A nanobody against the lipoprotein LpqH

Target, LpqH from Mycolicibacterium monacense: MNDTAVASLVPRCERRQKYLSVRAGNSRGEITGVLDVGGARPVAKWVKIRDLGGFSGDFWEGGVGSIKTVRNDGDTTELGGTAYGVYTARPHELAQTARFSFEVQC

Starting binder, a 113-residue nanobody: QVQLQESGGGLVQAGGSLRLSCAASGNTISDSSYGWYRQAPGKEREFVAAIPSGGPMIYADSVKGRFTISRDNAKNTVYLQMNSLKPEDTAVYYCASEPIFYWGQGTQVTVSS

Predicted starting complex, target first:
Amino acid sequence: MNDTAVASLVPRCERRQKYLSVRAGNSRGEITGVLDVGGARPVAKWVKIRDLGGFSGDFWEGGVGSIKTVRNDGDTTELGGTAYGVYTARPHELAQTARFSFEVQC
Amino acid sequence: QVQLQESGGGLVQAGGSLRLSCAASGNTISDSSYGWYRQAPGKEREFVAAIPSGGPMIYADSVKGRFTISRDNAKNTVYLQMNSLKPEDTAVYYCASEPIFYWGQGTQVTVSS
């Protein structure tokens, strides 16, 4: 699971002050991104992936993973990068890097 | 609303230990992920450790082997055990709840050489 499907999942968007949370998921798994949208450019703070393509992992700004794409224009949010986590079949193995990309329309 | 309250900071000599606590209250999210961040004067806030709702605990390379994150879900409390402290660990430590919508006020940790 290197690329998470872009759009078409059931999106949910929530804003709290300068933070925007965007979530997309299906009956099996989900991905959530949290962005700081209070400045001139959006900054991804956290991405949580749970059971997408058998992968569960996180990007944490300044911690693990990386961000390649972050865009928040109008009702569309796009995030892409890498997360560290584990595959469902091997939950106690060391964390691995997986690529993700998703886009939601709020 | 979720409220986060950090405690346990203070002044400690290099090589010493501190245990930070982060108590969550209010409209808390069950099975939440929690994280610790820190910010030294003149530096950007940096990730320290996380205990995700699922998956392994995550540590910044600079603290691996010295810091341990844990939680007590019944109390909605997250702990950061900090051992073998170094002067570069001096910072305000912040607890964050999933997502990082909620931050505590921070607790100061000062490690003297």

The site consists mostly of strands, with some adjoining loops. Target Trp60 meets the binder's Tyr37, Phe47 and Ala50, while CDR2 touches target Val64 and Val86. In CDR3, Glu98 pairs with target Lys48, and Phe101 lies against target Arg16, Tyr19 and their neighbors. Numbering is sequential along each chain and follows no antibody scheme.

All structures, and all verdicts on whether binding rises, falls or holds, come from computation rather than measurement. Each mutant is built on and compared with the baseline, the best design so far.

(1) When Y34F/P52L/I58Q is applied, contact with the target should strengthen. In CDR2, Pro52 only grazes the target, whereas the longer Leu52 packs against target Asp58 and Tyr84. Gln58 keeps the isoleucine's contact with target Val64 and also reaches Tyr84. Position 34, in CDR1, stays marginal, but nearby Ser33 gains a hydrogen bond to target Asp58. Better coverage of Tyr84 plausibly contributes, and this mutant becomes the baseline.

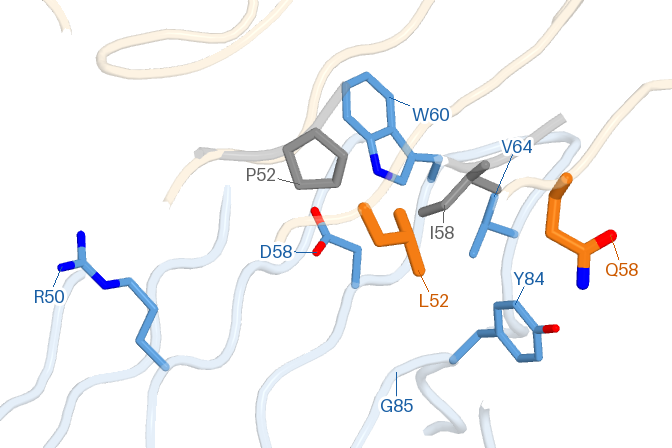
I58Q and P52L near target Asp58, Val64 and Tyr84, with old side chains gray, new ones orange and target residues blue. Throughout, dashed lines are the polar contacts of just the one model drawn; only those that persist from model to model count as bonds in the text.

(2) Carrying L52F/S53H/P56F/E98T, the binder is predicted to form a far weaker interaction than the baseline does. No reliable pose emerges, so its contacts are unknown. The baseline's Leu52 and Pro56 already rest on target Tyr84, and new rings in CDR2 may crowd that surface. The shortening of Glu98, which lies on target Trp46, could also matter.

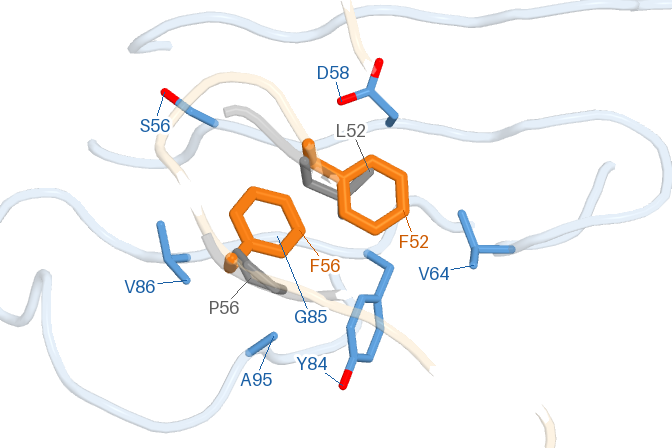
P56F and L52F near target Asp58, Tyr84, Val86 and Ala95.

(3) With S33V/P56I/A96Y, modelled binding weakens sharply, and the binder cannot be placed with confidence. Valine lacks the hydroxyl with which Ser33 bonds to target Asp58, and tyrosine adds considerable bulk at CDR3 position 96, beside target Trp60. Either is a plausible liability, though neither can be separated from the replacement of Pro56.

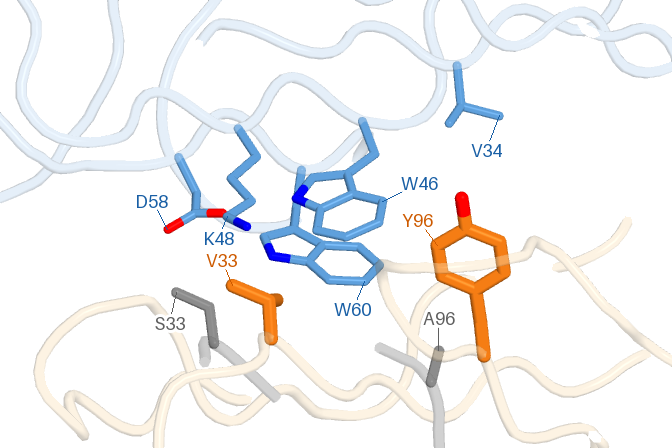
S33V and A96Y near target Trp46, Asp58 and Trp60.

(4) Predicted affinity for the G54L/P99E mutant goes up. Leu54 gives CDR2 a hydrophobic side chain that packs on target Val86, which glycine only brushes. In CDR3, Glu99 lightly touches target Trp46, where proline has no lasting contact. The added packing, or an extra acid near a site rich in basic residues, may account for the gain. Both mutations enter the baseline.

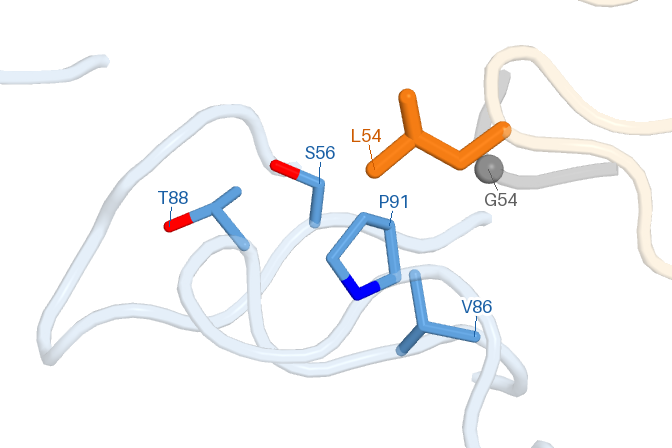
G54L near target Ser56, Val86 and Pro91.

(5) S33T/F34V appears strongly detrimental to predicted binding. Ser33 hydrogen-bonds to target Arg50 and Asp58. Thr33 keeps the bond to Asp58 and packs on that residue and Trp60, but loses Arg50, while binder Pro56 leaves target Tyr84. Position 34 hardly meets the target in either form, so any cost of removing its ring may arise within the nanobody.

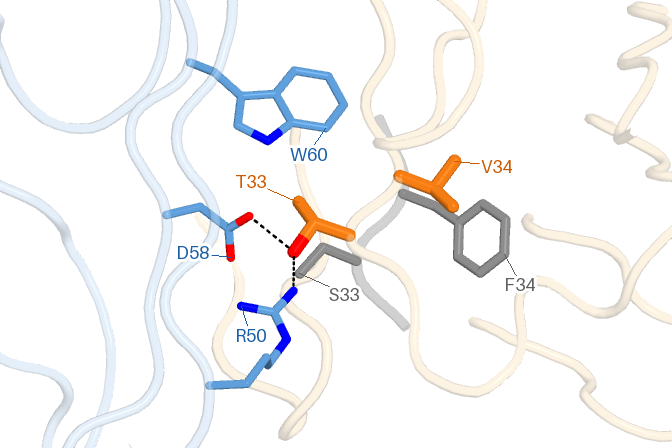
S33T and F34V near target Arg50, Asp58 and Trp60.

(6) When S33A/G35L/L52Y/L54H is applied, contact with the target should weaken greatly. The model finds no dependable binding mode. Alanine removes the hydroxyl of Ser33, Leu35 adds bulk beside target Trp60, and polar rings replace the CDR2 leucines that cover target Asp58, Tyr84 and Val86. Lost hydrogen bonding and crowding are both possible causes.

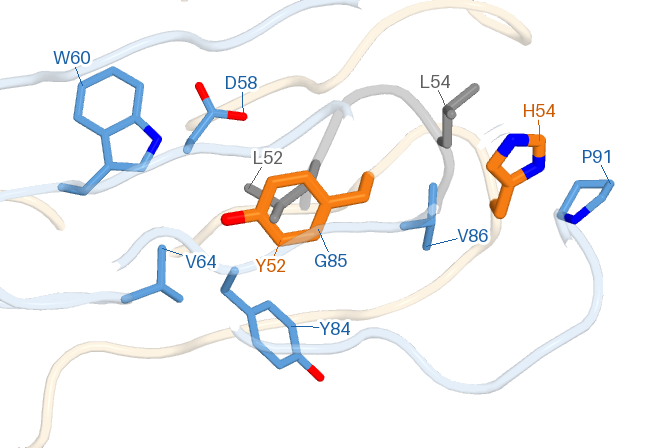
L52Y and L54H near target Asp58, Tyr84 and Val86.

(7) Carrying S32T/P56I/E98N, the binder forms a predicted interaction that roughly matches the baseline's. Asn98 gives up the glutamate's salt bridges to target Lys48 and Arg50, but packs on Lys48, retains Trp46 and hydrogen-bonds to Asp58. Binder Glu99 takes over the pairing with Lys48, which may offset the loss. Ile56 covers target Tyr84 and Ala95 as proline does, and position 32 makes no steady contact. The baseline is unchanged.

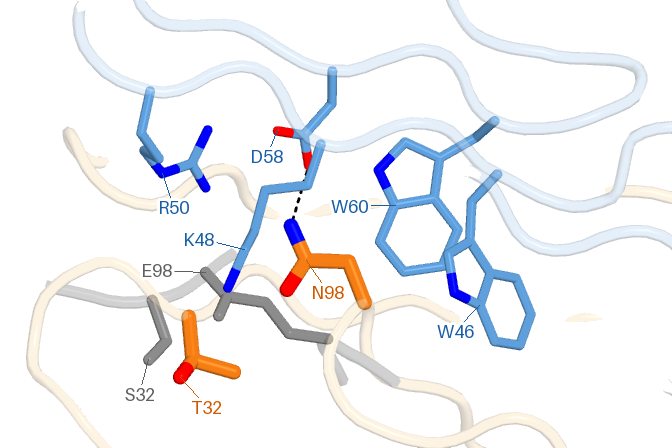
E98N and S32T near target Trp46, Lys48, Arg50 and Asp58.

(8) With A50Y/E98L, computed binding falls steeply. Both new side chains touch more of the target: Tyr50 extends from Trp60 to Val64 and hydrogen-bonds to Asp58, while Leu98 spreads over Trp46, Lys48, Asp58 and Trp60. However, the salt bridges of Glu98 vanish, binder Leu52 loses its packing, and binder Phe47 leaves Val64. The new bulk seems to displace established contacts, and leucine offers no polar partner to the charges it covers.

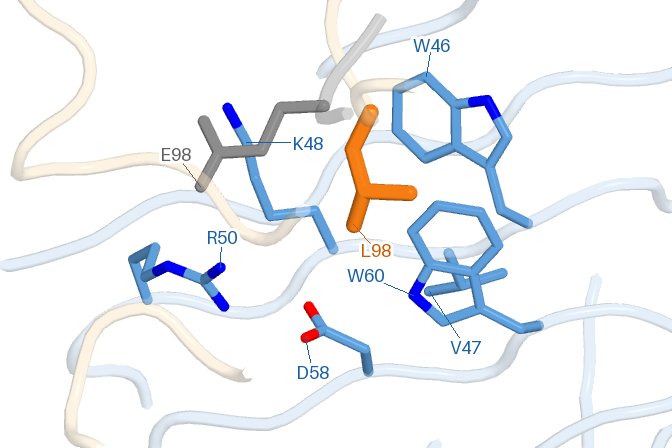
E98L near target Trp46, Lys48, Asp58 and Trp60.

(9) Predicted affinity for the G35L/L54F mutant goes down by a wide margin. Leu35 packs on target Trp60, and Phe54 reaches beyond target Val86 to Arg50 and Ser56. Meanwhile binder Tyr37 loses Trp60, Phe47 loses target Gly62, and Pro56 loses target Tyr84. One reading is that the absence of a side chain at Gly35 lets the tryptophan settle against the framework.

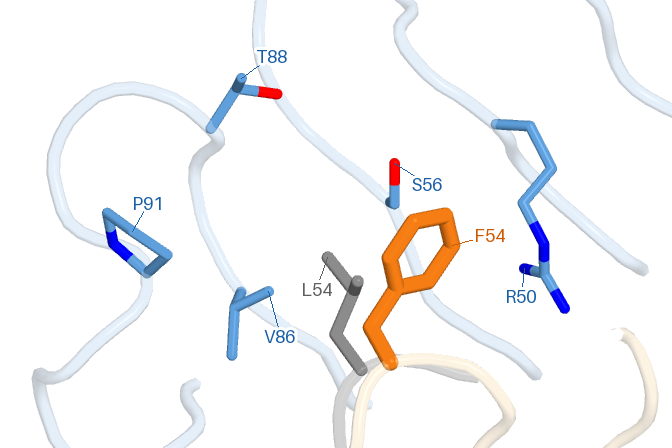
L54F near target Arg50, Ser56 and Val86.

(10) S33T/G35L/L52R/L54Y appears highly unfavorable to predicted binding, and the complex has no trustworthy pose. S33T and G35L have each featured in poor mutants already. In addition, Arg52 exchanges the leucine's packing surface for a long, charged side chain, and Tyr54 enlarges the residue facing target Val86. The individual effects cannot be resolved.

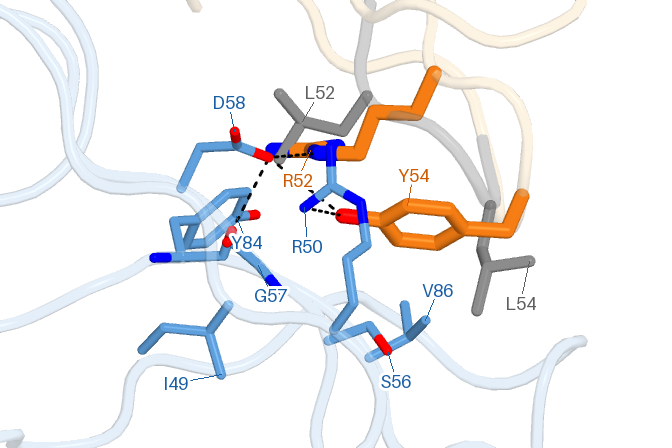
L54Y and L52R near target Arg50, Asp58, Tyr84 and Val86.

(11) When S53V/P56I/E98N/I100S is applied, contact with the target should strengthen. Val53 packs on target Ser56, and Ile56 adds target Gly85 to its contacts. Ser100 trades the isoleucine's packing on target Trp46 and Trp60 for a backbone hydrogen bond to Trp46. Asn98 lies on both tryptophans and bonds to target Asp58, while binder Asp31 engages target Lys48 and Arg50. Because P56I and E98N are part of the neutral mutant 7, the gain probably involves S53V or I100S. All four are carried forward.

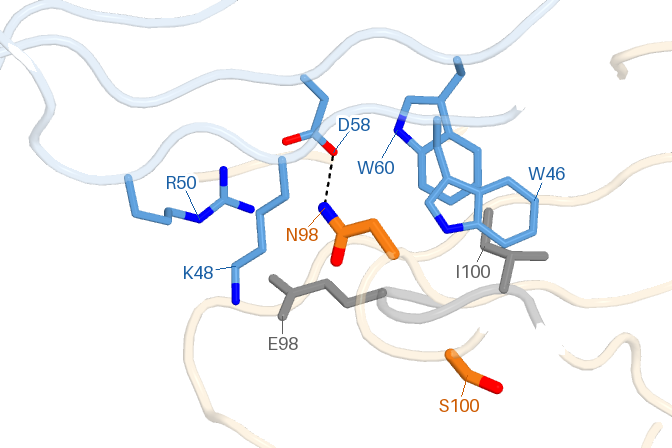
E98N and I100S near target Trp46, Lys48, Asp58 and Trp60.

(12) Carrying I29S/S32T/L54G/M57P, the binder is expected to interact more strongly than the baseline. The mutated residues offer little explanation: positions 29 and 57 make no lasting contact, position 32 only skims target Arg50, and Gly54 abandons target Val86. Elsewhere, binder Leu52 gains target Val64 and Tyr84, Ser33 moves its hydrogen bonding from target Arg50 and Asp58 to Trp60, and Asp31 loses its salt bridge to target Lys48. Glycine and proline may reshape CDR2 favorably. This mutant is the new baseline.

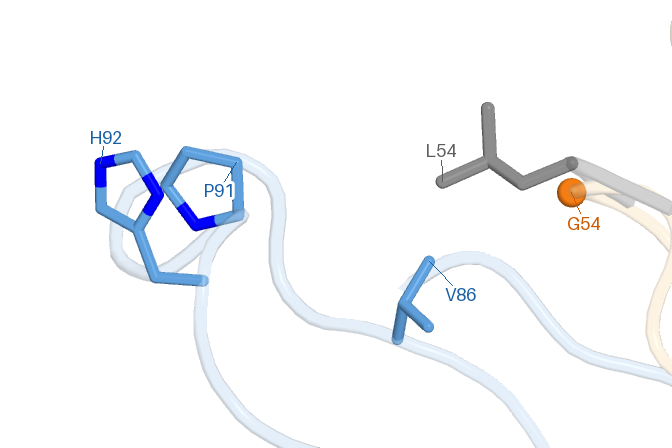
L54G near target Val86, Pro91 and His92.

(13) With S33N/G35Q/Q58F/F101Y, predicted binding deteriorates severely, leaving the pose uncertain. Asn33 and Gln35 enlarge small residues next to target Trp60, which may again mean crowding. Phe58 replaces a flexible amide with a ring at target Val64 and Tyr84, and Tyr101 adds a hydroxyl where phenylalanine rests on target Glu14, Arg16, Tyr19 and Ser21. No single mutation can be blamed.

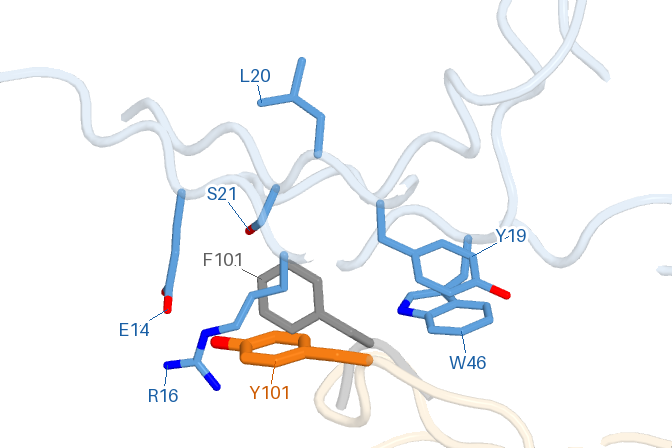
F101Y, laid onto the baseline's pose, near target Glu14, Arg16, Tyr19 and Ser21.

(14) Predicted affinity for the F34Y/N98R/Y102K mutant drops substantially. Arg98 lacks the asparagine's hydrogen bond to target Asp58 and its packing on Trp60, and brings a positive charge close to target Lys48, where repulsion is likely. Lys102 loses the tyrosine's contact with target Tyr19. Position 34 remains peripheral, although binder Ser33 switches from Trp60 to Asp58 and Val53 loses its backbone bond to Asp58.

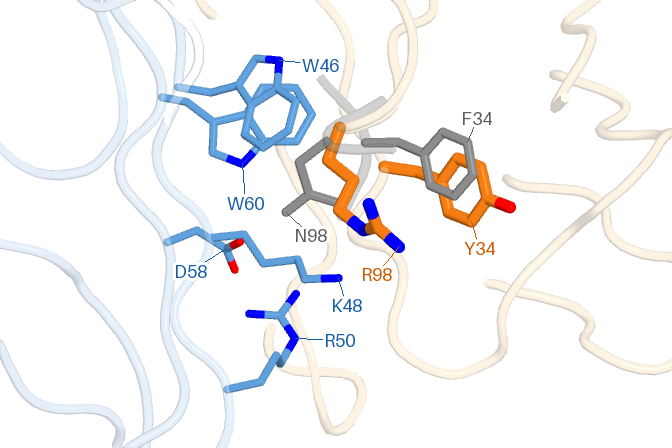
N98R and F34Y near target Trp46, Lys48, Asp58 and Trp60.

(15) F34L/Y102W appears detrimental to predicted binding, though less so than the preceding mutant. Trp102 packs on target Arg16 in place of Tyr19, and neighboring framework Trp103 leaves target Lys45. Leu34 touches as little as phenylalanine does, but binder Ser33 turns from target Trp60 back to Arg50 and Asp58. The larger ring may unsettle the end of CDR3, or the leucine may alter CDR1.

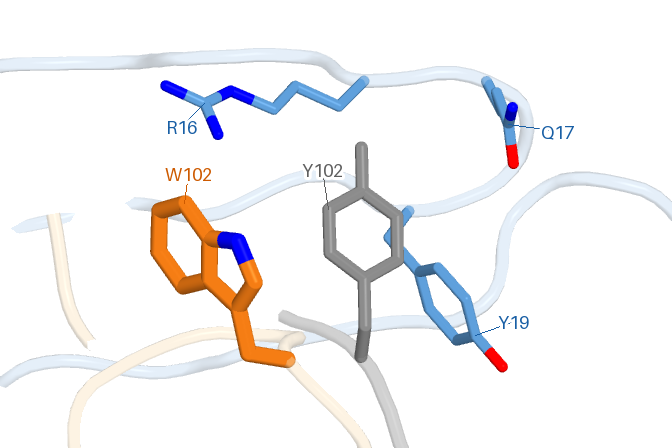
Y102W near target Arg16, Gln17 and Tyr19.

(16) When L52W/N98Y/S100T/Y102F is applied, contact with the target should weaken drastically. No convincing pose is obtained. Large rings replace Leu52, fitted against target Asp58, Val64 and Tyr84, and Asn98, fitted against target Trp46, Lys48 and Trp60. These seem likelier causes than the methyl added at position 100 or the hydroxyl removed at 102.

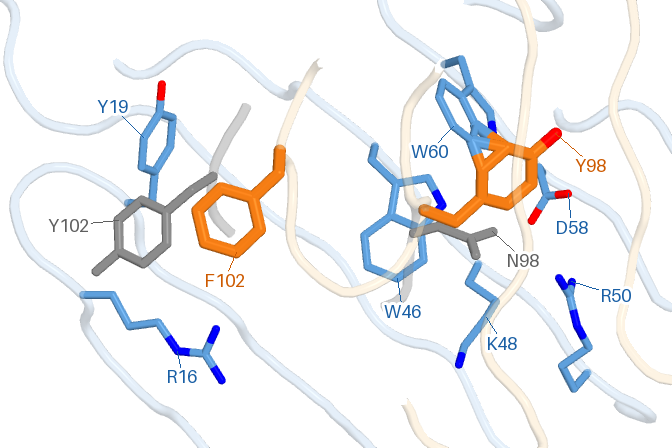
N98Y and Y102F near target Tyr19, Trp46, Lys48 and Trp60.

(17) Carrying A50G/V53G/S100D, the binder forms a predicted interaction much weaker than the baseline's. Gly50 loses the alanine's packing on target Trp60. Gly53 loses the valine's contacts with target Arg50, Ser56 and Gly57, along with its backbone bond to Asp58. Asp100 gains a salt bridge to target Arg16 but gives up the backbone bond to Trp46. The new ion pair apparently cannot compensate for these losses.

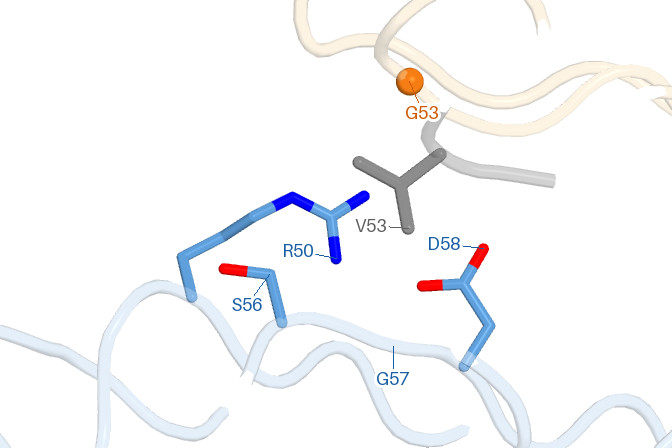
V53G near target Arg50, Ser56, Gly57 and Asp58.

The best design overall is mutant 12, which is predicted to bind far better than the starting nanobody and has a confidently modelled interface.

Final sequence: QVQLQESGGGLVQAGGSLRLSCAASGNTSSDTSFGWYRQAPGKEREFVAAILVGGIPQYADSVKGRFTISRDNAKNTVYLQMNSLKPEDTAVYYCASNESFYWGQGTQVTVSS

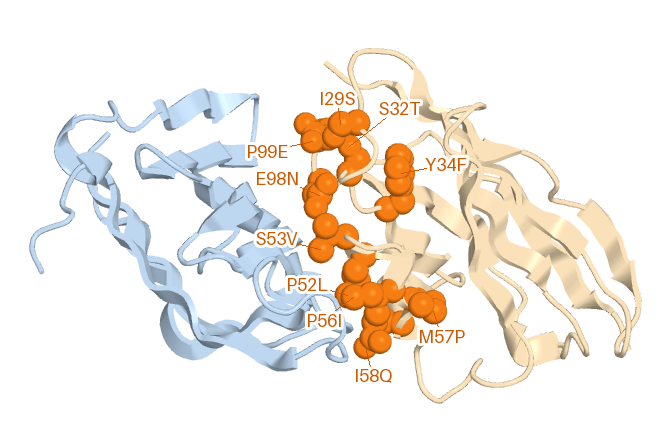
The final complex, with the target pale blue, the binder pale orange and side chains that differ from the start as orange spheres.

Since mutations always come in groups, preferences at single positions remain inferences. Around target Trp60, the predictions favor the small binder residues Ser33, Gly35, Ala50 and Ala96, with framework Tyr37 and Phe47 covering the tryptophan and the loop that follows it. Phe34 is worth keeping despite its scant contact. In CDR2, they favor medium-sized side chains: Leu52, Ile56 and Gln58 on target Tyr84, and Val53 along the strand leading to target Asp58. Packing by position 54 on target Val86 seems dispensable.

At the mixed aromatic and charged patch formed by target Trp46, Lys48, Arg50 and Asp58, the predictions favor a compact, polar Asn98, with the acids Asp31 and Glu99 pairing with Arg50 and Lys48. Ser100 bonds to Trp46 through its backbone, the rings of Phe101 and Tyr102 cover target Tyr19, and Trp103 rests on target Lys45. The changes to avoid, on these predictions, are added bulk beside Trp60, aromatic or basic residues at binder positions 52 and 98, and removal of the side chains at 50 and 53.